Scientist: The target is YopX protein domain-containing protein: MNLQIGNKKVTPGQWIVCEMEDGPQITQVEKVIKDTINNKVELWGHWQSKGSIKGDWGCNHIEKCRFATAVEIDDEGWREVFRRKGRIPGQFKTGDWVSDDVYALTVMHQTGNIVTVGIINSNQTYEVAAENLEPLFFKEDMAG

The starting minibinder is: MKKSLLERIREALPDMPFNPSNPFFAAIIIVLIIILLKGRDENSKEKLTFTLDGKTEEVDVEIIYDGDTVTVKPTHKGKTQTVTFKLPKQ

This is the structural model for those sequences.
Amino acid sequence: MNLQIGNKKVTPGQWIVCEMEDGPQITQVEKVIKDTINNKVELWGHWQSKGSIKGDWGCNHIEKCRFATAVEIDDEGWREVFRRKGRIPGQFKTGDWVSDDVYALTVMHQTGNIVTVGIINSNQTYEVAAENLEPLFFKEDMAG
Amino acid sequence: MKKSLLERIREALPDMPFNPSNPFFAAIIIVLIIILLKGRDENSKEKLTFTLDGKTEEVDVEIIYDGDTVTVKPTHKGKTQTVTFKLPKQ
């Protein structure tokens, strides 16, 4: 029974991607369990798809898994910012403050993956793909 | 995971309570974001106009650079606050 992916042993705290038929799932591994009866290694954690709001506690078999890349970890961190507010990842609302690494922006509206934004301290507006926006403050954090 | 812009803001302002609904705080954050994205410039006086909780706010800001230290003086409705911070490392 192999606890390794490539030359590296899988341990709790590592980011793992499992390639599934309906898309990849990602987790930060919480438990590694050897099933000696079925001769399998199970990677337990809260597994996330890209569109999920809440991770599902469960396992995937190590043979279907690989270590996540740095980009995949960053993308999961981006999605988690939305999830902590009960939002679908990539879903913005009017009044959110965001950035595209060029400007501080407010969200005006969103249609699908396209977000119309306004430059803070300006009347200028333009469109940005949702994945290119970093949320700074969600509107609900500013209602007071 | 790389540092988010919000984490970089918190590193620059470790002792400041985050109150995003406060016009003084919002003005300081806008200035800090501009500095983080575009770099420092010369001392300046600017008028910031932004929407906060559905209301348009105007805040005059004076920005003073001294070495790696920035002082921001927002004025809103006749009251001025002063905040000093060190420019965060990239």

All structures and binding effects discussed here are computed predictions, not laboratory measurements.

Should Lys2Arg + Ser4Ala + Lys38His go into affinity maturation? Binder Lys2 grazes target Asp74, Ser4 grazes target Glu134, and Lys38 grazes target Val102 and Tyr103.

Colleague: Optional; predicted binding is about the same. The variant's placement is uncertain, so its contacts are unknown. The starting design remains the baseline.

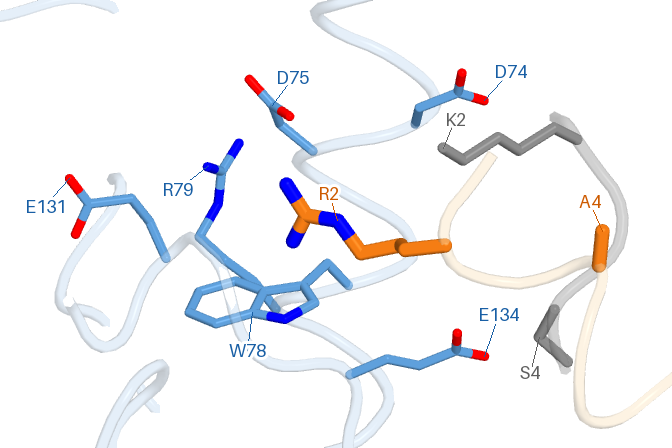
Lys2Arg and Ser4Ala are overlaid on the baseline pose near target Asp74 and Glu134, with old side chains gray, new ones orange and target residues blue. These views use one predicted model apiece and draw its polar contacts as dashes; some don't hold up in repeat predictions, and the text doesn't count them.

Scientist: Before I order Phe50Val, is it expected to hurt binding? Phe50, on the binder's first strand, just brushes target Ile120.

Colleague: Yes, predicted binding suffers, and no reliable pose emerges. The large ring may support the binder's own fold in a way valine cannot.

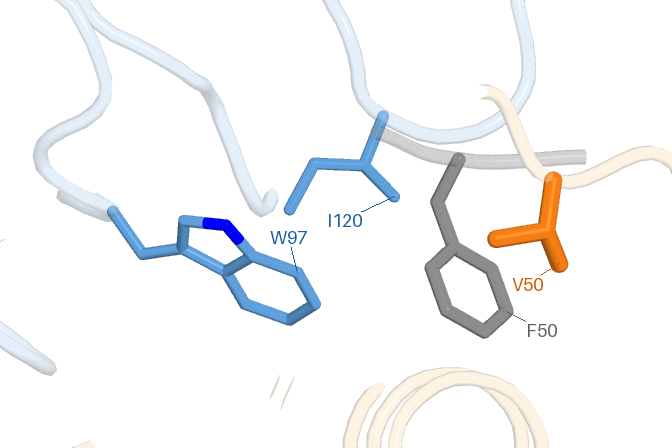
Phe50Val is shown with target Trp97 and Ile120.

Scientist: Leu5, in the binder's first helix, rests against target Leu136 and makes a backbone hydrogen bond to target Glu134. Is Leu5Ala predicted to bind more tightly than the baseline?

Colleague: No, less tightly in the prediction. Its position is unresolved, but alanine is probably too short to cover that hydrophobic target leucine.

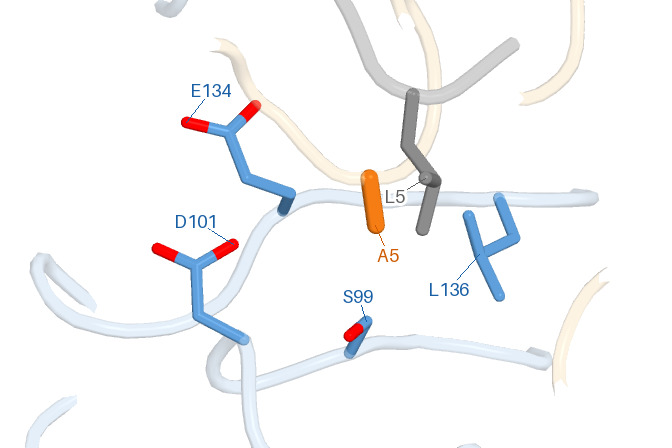
Leu5Ala is shown with target Glu134 and Leu136.

Scientist: Does Phe18Tyr damage the modelled interface? This binder loop residue lies against target Phe137.

Colleague: Yes, binding is expected to suffer. There is no dependable pose, though the added hydroxyl may be costly to bury beside a nonpolar ring.

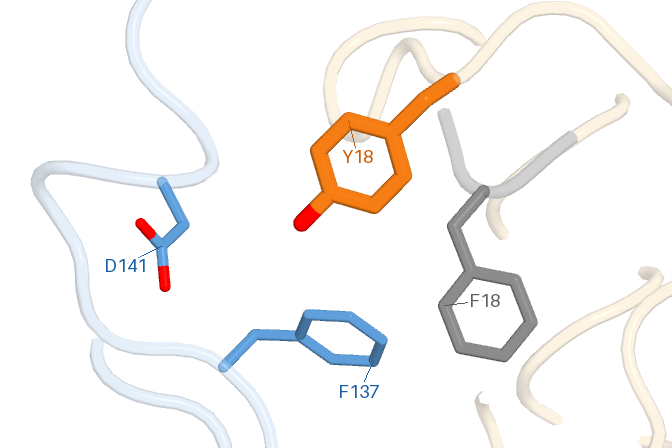
Phe18Tyr is shown with target Phe137 and Asp141.

Scientist: Leu37, in the binder's second helix, touches target Asp101 and Tyr103. Does Leu37Val lose or gain computed affinity?

Colleague: It loses predicted affinity. The new contacts are uncertain; valine's shorter reach and poorer fit in helices could both matter.

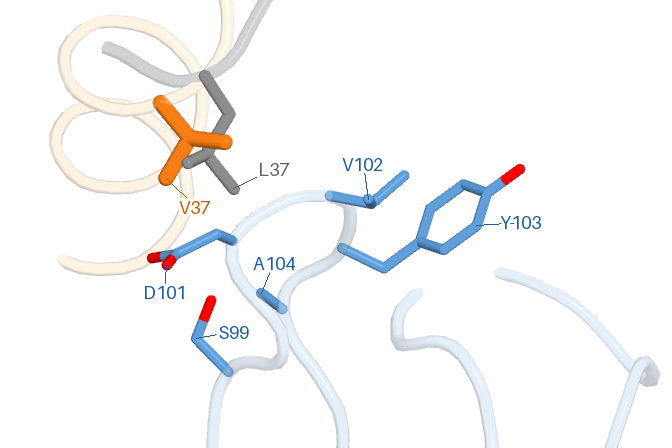
Leu37Val is shown with target Asp101 and Tyr103.

Scientist: Is Ser4Arg expected to bind less or more avidly? The serine, in the binder's opening loop, scarcely reaches target Glu134.

Colleague: Far more avidly, by prediction, so this becomes the baseline. Arginine forms salt bridges with target Asp74 and Glu134, hydrogen-bonds to the Asp74 backbone, and lies against target Gly77 and Trp78. Its length and positive charge seem to suit this acidic patch. Binder Met1 and Ser21 also pick up target Ala70 and Met142, respectively.

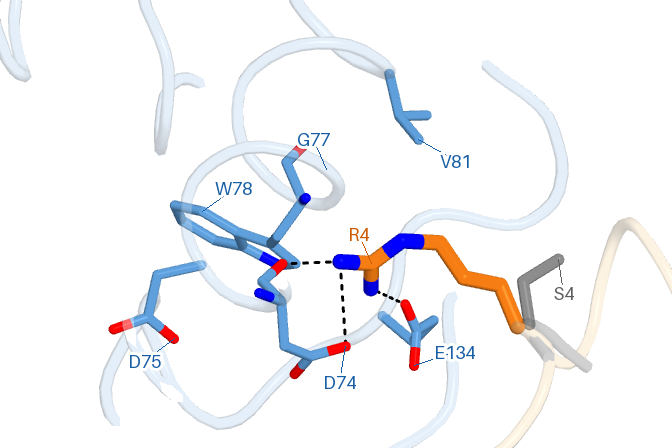
Ser4Arg is shown with target Asp74, Trp78 and Glu134.

Scientist: Should Leu48Ala go into affinity maturation? This binder strand residue now only skims target Asn121.

Colleague: No; it severely undermines predicted binding and leaves the pose in doubt. So light a contact doesn't explain that loss, although leucine might steady the strand.

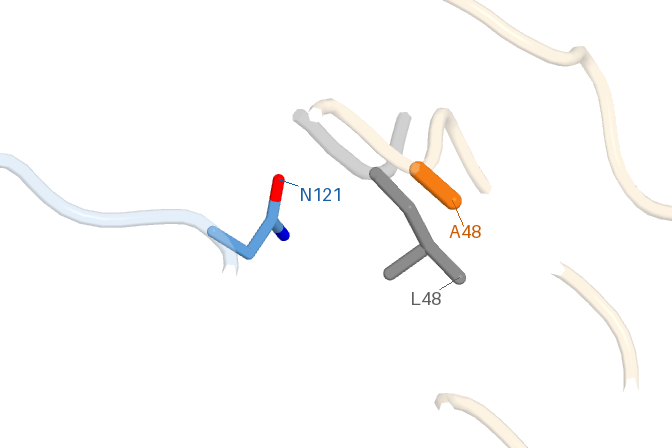
Leu48Ala is shown with target Asn121.

Scientist: Before I order Ala26Arg, does it hurt predicted binding? Ala26, in the binder's second helix, touches target Trp97.

Colleague: No, it helps greatly in the prediction and joins the baseline. Arginine keeps that contact, perhaps covering more of the ring and offering it a favorable positive charge. Binder Leu6 gains target Val81, and binder Ile9 gains target Leu136 and Phe137, while binder Met1, Pro20 and Ser21 lose contacts. Some benefit may therefore come from the first helix settling better.

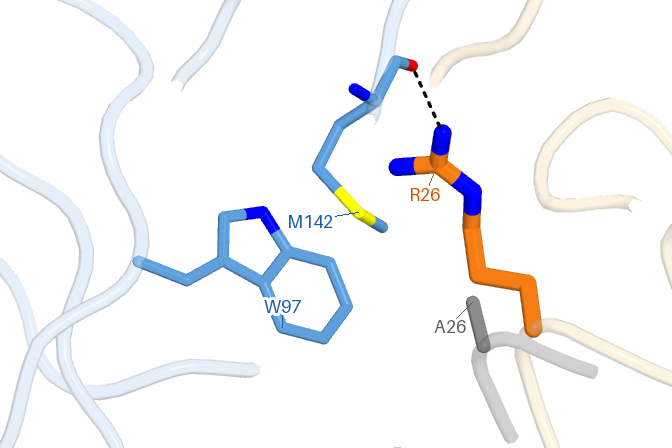
Ala26Arg is shown with target Trp97 and Met142.

Scientist: Is Leu6Arg + Asp41Tyr + Asp53Tyr expected to bind more tightly than the baseline? Binder Leu6 meets target Val81 and Leu136; neither loop aspartate consistently touches the target.

Colleague: No, far less tightly, as modelled. Binder Arg6 keeps those partners and adds a backbone hydrogen bond to target Glu134, but approaches the positive target Arg84. Neither tyrosine finds a steady partner. Binder Arg4 trades its salt bridge with target Glu134 for Asp75, and binder Lys47 loses its hydrogen bond to target Asn121. This design alone cannot assign blame.

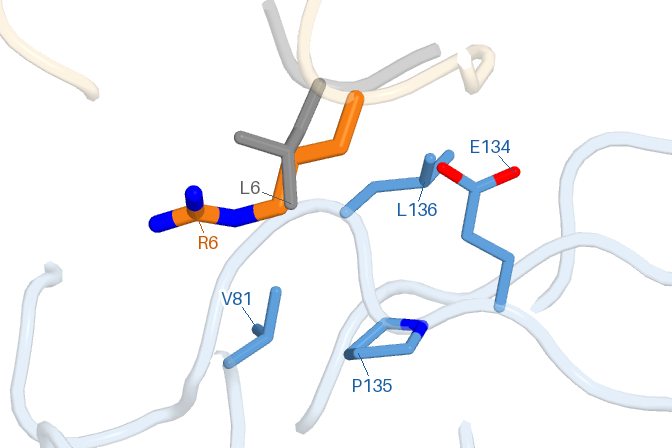
Leu6Arg is shown with target Val81, Glu134 and Leu136.

Scientist: Does Leu5Ala + Leu48Phe + Asp53Pro damage the modelled interface? The leucines touch target Leu136 and Asn121, respectively, while the aspartate has no regular partner.

Colleague: Yes, predicted binding suffers badly, with no trustworthy pose. Leu5Ala is unfavorable alone on the starting design, so it probably contributes.

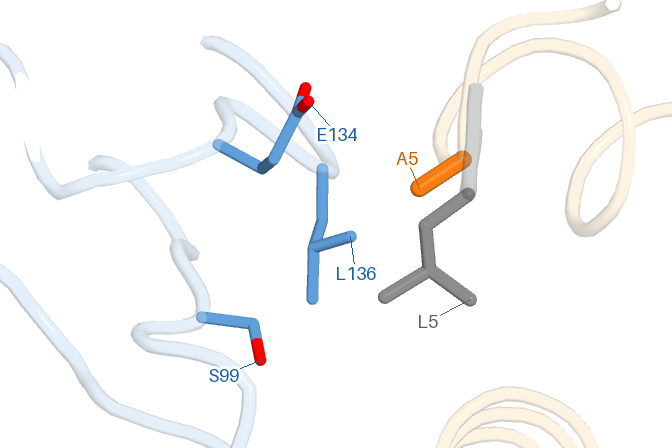
Leu5Ala is shown with target Ser99, Glu134 and Leu136.

Scientist: Does Asp53Tyr alone lose or gain computed affinity, given that this binder loop residue has no lasting target contact?

Colleague: It loses much predicted affinity, even though tyrosine touches target Gly144 and hydrogen-bonds to its backbone. The contacts don't explain this. The mutation could, however, account for the loss when it accompanies Leu6Arg + Asp41Tyr.

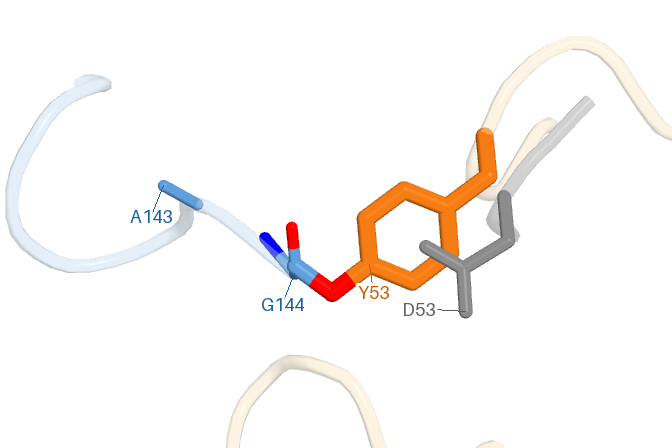
Asp53Tyr is shown with target Ala143 and Gly144.

Scientist: Is Ile9Leu + Arg26Met + Leu48Phe expected to bind less or more avidly? Binder Ile9 meets target Leu136 and Phe137, Arg26 meets target Trp97, and Leu48 meets target Asn121.

Colleague: Far less avidly, by prediction. Leucine keeps only target Phe137, methionine touches target Trp97 and Phe137, and phenylalanine retains target Asn121. Binder Lys2 gains a salt bridge to target Asp101, but binder Arg4 loses its bridge to target Glu134, and binder Leu6 leaves target Val81. The first helix may sit less well, though no single mutation is isolated.

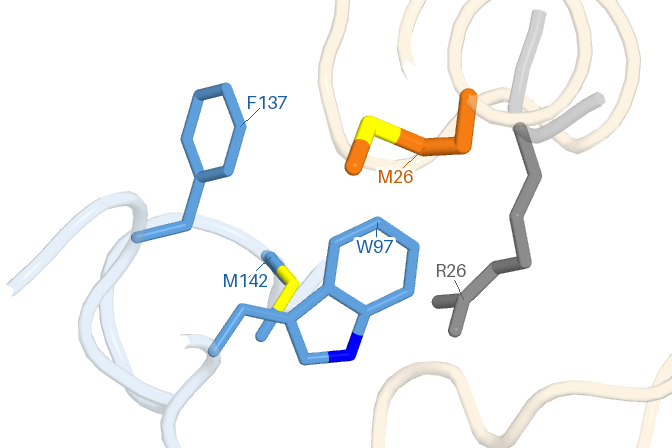
Arg26Met is shown with target Trp97 and Phe137.

Scientist: Should Leu5Gln + Glu7Arg + Leu48Thr go into affinity maturation? The leucines contact target Leu136 and Asn121; Glu7, in the binder's first helix, has no steady partner.

Colleague: No; predicted binding falls sharply. Arginine forms a salt bridge with target Asp74 and threonine hydrogen-bonds to target Asn121, but glutamine holds nothing consistently. The pose shifts, and binder Arg4 leaves target Gly77 and Trp78. The new polar contacts apparently cannot replace the lost packing.

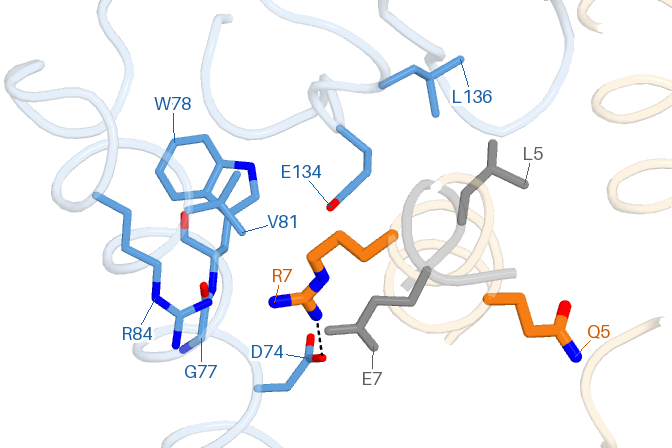
Glu7Arg and Leu5Gln are shown with target Asp74, Glu134 and Leu136.

Scientist: Before I order Lys2Arg alone, is it expected to hurt binding? This binder loop lysine currently has no stable target contact.

Colleague: No, it is predicted to be essentially neutral. Arginine only grazes target Asp74, probably too lightly to matter. The baseline keeps lysine.

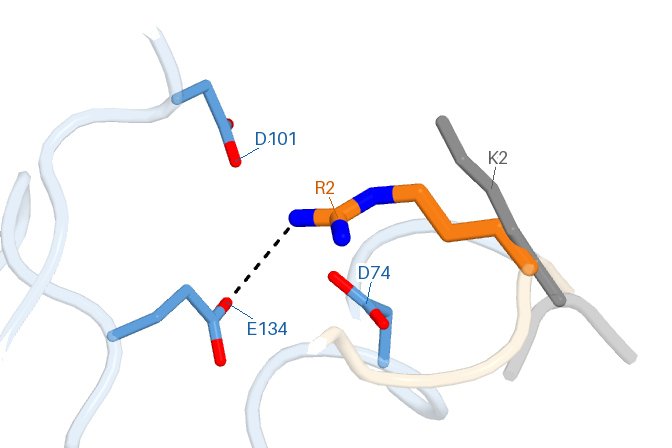
Lys2Arg is shown with target Asp74, Asp101 and Glu134.

Scientist: Is Leu5Asp + Glu7Met + Leu48Thr predicted to bind more tightly? Again, the leucines touch target Leu136 and Asn121, and the glutamate has no regular partner.

Colleague: No, far less tightly in the prediction, with no clear placement. Aspartate puts a negative charge at a hydrophobic contact near target Glu134, a plausible cause, though the other mutations may contribute.

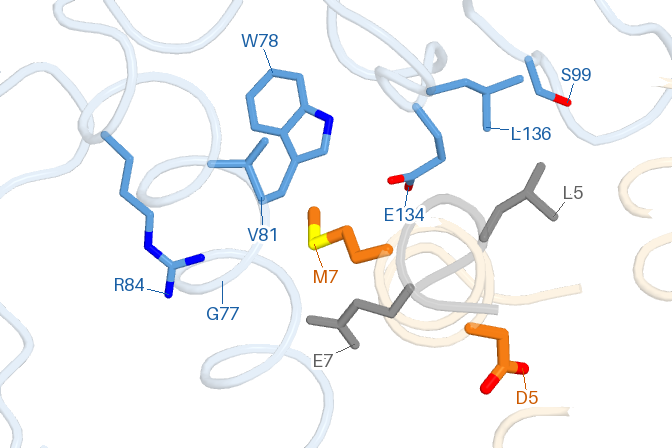
Glu7Met and Leu5Asp are shown with target Trp78, Glu134 and Leu136.

Scientist: Is Ile29Val expected to damage the interface? Ile29, in the binder's second helix, sits against target Trp97 and Phe137.

Colleague: Yes, modelled binding suffers. Valine reaches both rings but, being one carbon smaller, probably fills the space less snugly.

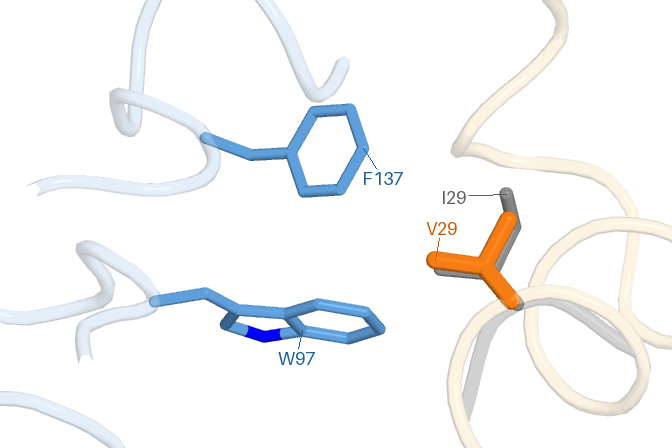
Ile29Val is shown with target Trp97 and Phe137.

Scientist: Does Leu6Met + Ile9Asp + Arg26Asn lose or gain computed affinity? Between them, these binder residues cover target Val81, Leu136, Phe137 and Trp97.

Colleague: It loses a great deal of predicted affinity, and the pose is unreliable. I suspect the cost of burying aspartate against target Leu136 and Phe137, but the effects cannot be separated.

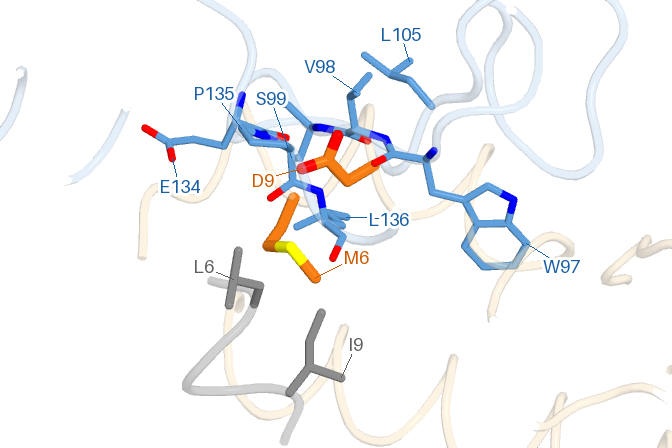
Leu6Met and Ile9Asp are overlaid on the baseline pose near target Trp97, Glu134 and Leu136.

Scientist: Is Met1Leu predicted to bind less or more avidly? The binder's first residue leans on target Ile73.

Colleague: About equally avidly, as computed. Leucine touches target Ala70 instead, seemingly exchanging one small hydrophobic contact for another. Methionine stays.

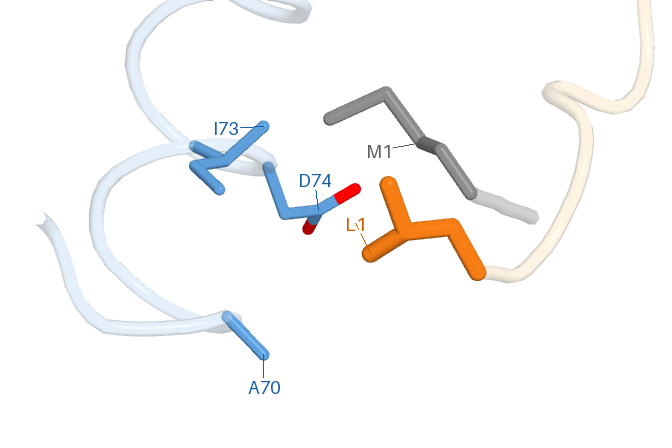
Met1Leu is shown with target Ala70 and Ile73.

Scientist: Should Leu6Arg + Ile9Val + Lys47His go into affinity maturation? Binder Leu6 touches target Val81 and Leu136, Ile9 touches target Leu136 and Phe137, and the strand's Lys47 makes a backbone hydrogen bond to target Asn121.

Colleague: Yes; it boosts predicted binding and becomes the baseline. Arginine keeps leucine's partners and adds target Glu134 and Pro135, with a backbone hydrogen bond to Glu134. Valine retains only target Phe137, and histidine preserves the strand's bond. Binder Arg10 gains a hydrogen bond to the backbone of target Leu136. Binder Arg4 gains a salt bridge to target Asp75, while losing target Gly77 and its bond to the Asp74 backbone. Broader contact along target residues 134 to 136 may explain the gain, but no one mutation can take the credit.

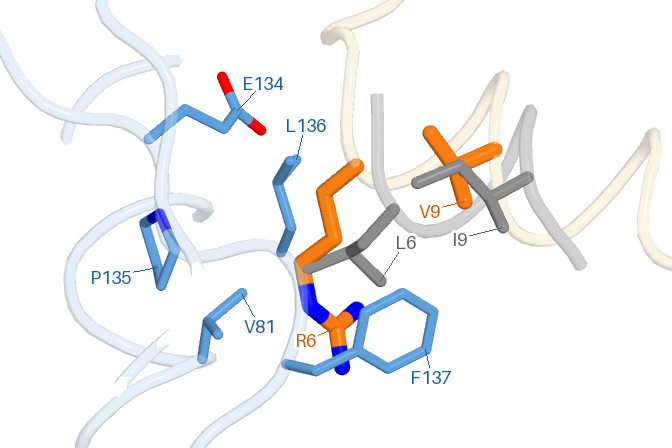
Leu6Arg and Ile9Val are shown with target Val81, Glu134, Pro135, Leu136 and Phe137.

Scientist: Which design is best overall?

Colleague: The one carrying Ser4Arg + Leu6Arg + Ile9Val + Ala26Arg + Lys47His, predicted to bind far better than the start and with a confidently modelled interface. Its sequence is: MKKRLRERVREALPDMPFNPSNPFFRAIIIVLIIILLKGRDENSKEHLTFTLDGKTEEVDVEIIYDGDTVTVKPTHKGKTQTVTFKLPKQ

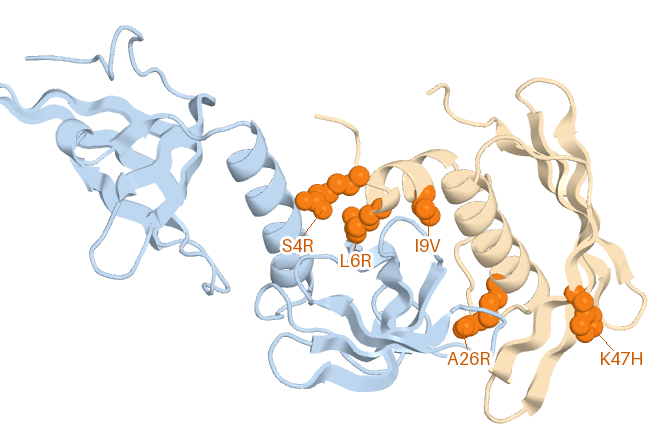
The final complex shows the target in pale blue, the binder in pale orange and side chains that differ from the start as orange spheres.

Scientist: What does this target want from a binder?

Colleague: The predictions most clearly favor arginine at binder position 4, facing the acidic target Asp74, Asp75 and Glu134, and at position 26, against target Trp97. They also favor well-fitted hydrophobic side chains: binder Leu5, Phe18 and Ile29 over the target's Trp97, Leu136 and Phe137 patch, and binder Leu37 beside target Tyr103. The binder strand makes backbone hydrogen bonds to target Asn121 and fares best keeping Leu48 and Phe50. Binder Arg6, Val9 and His47 are supported only as a set.

The predictions argue against shrinking binder positions 5, 29, 37, 48 or 50, and against tyrosine at 18 or 53. Polar replacements at 5 and 9 also look unfavorable, though they appear only in combinations. A residue with little target contact is not necessarily free to change, and a new hydrogen bond or salt bridge does not guarantee better predicted binding.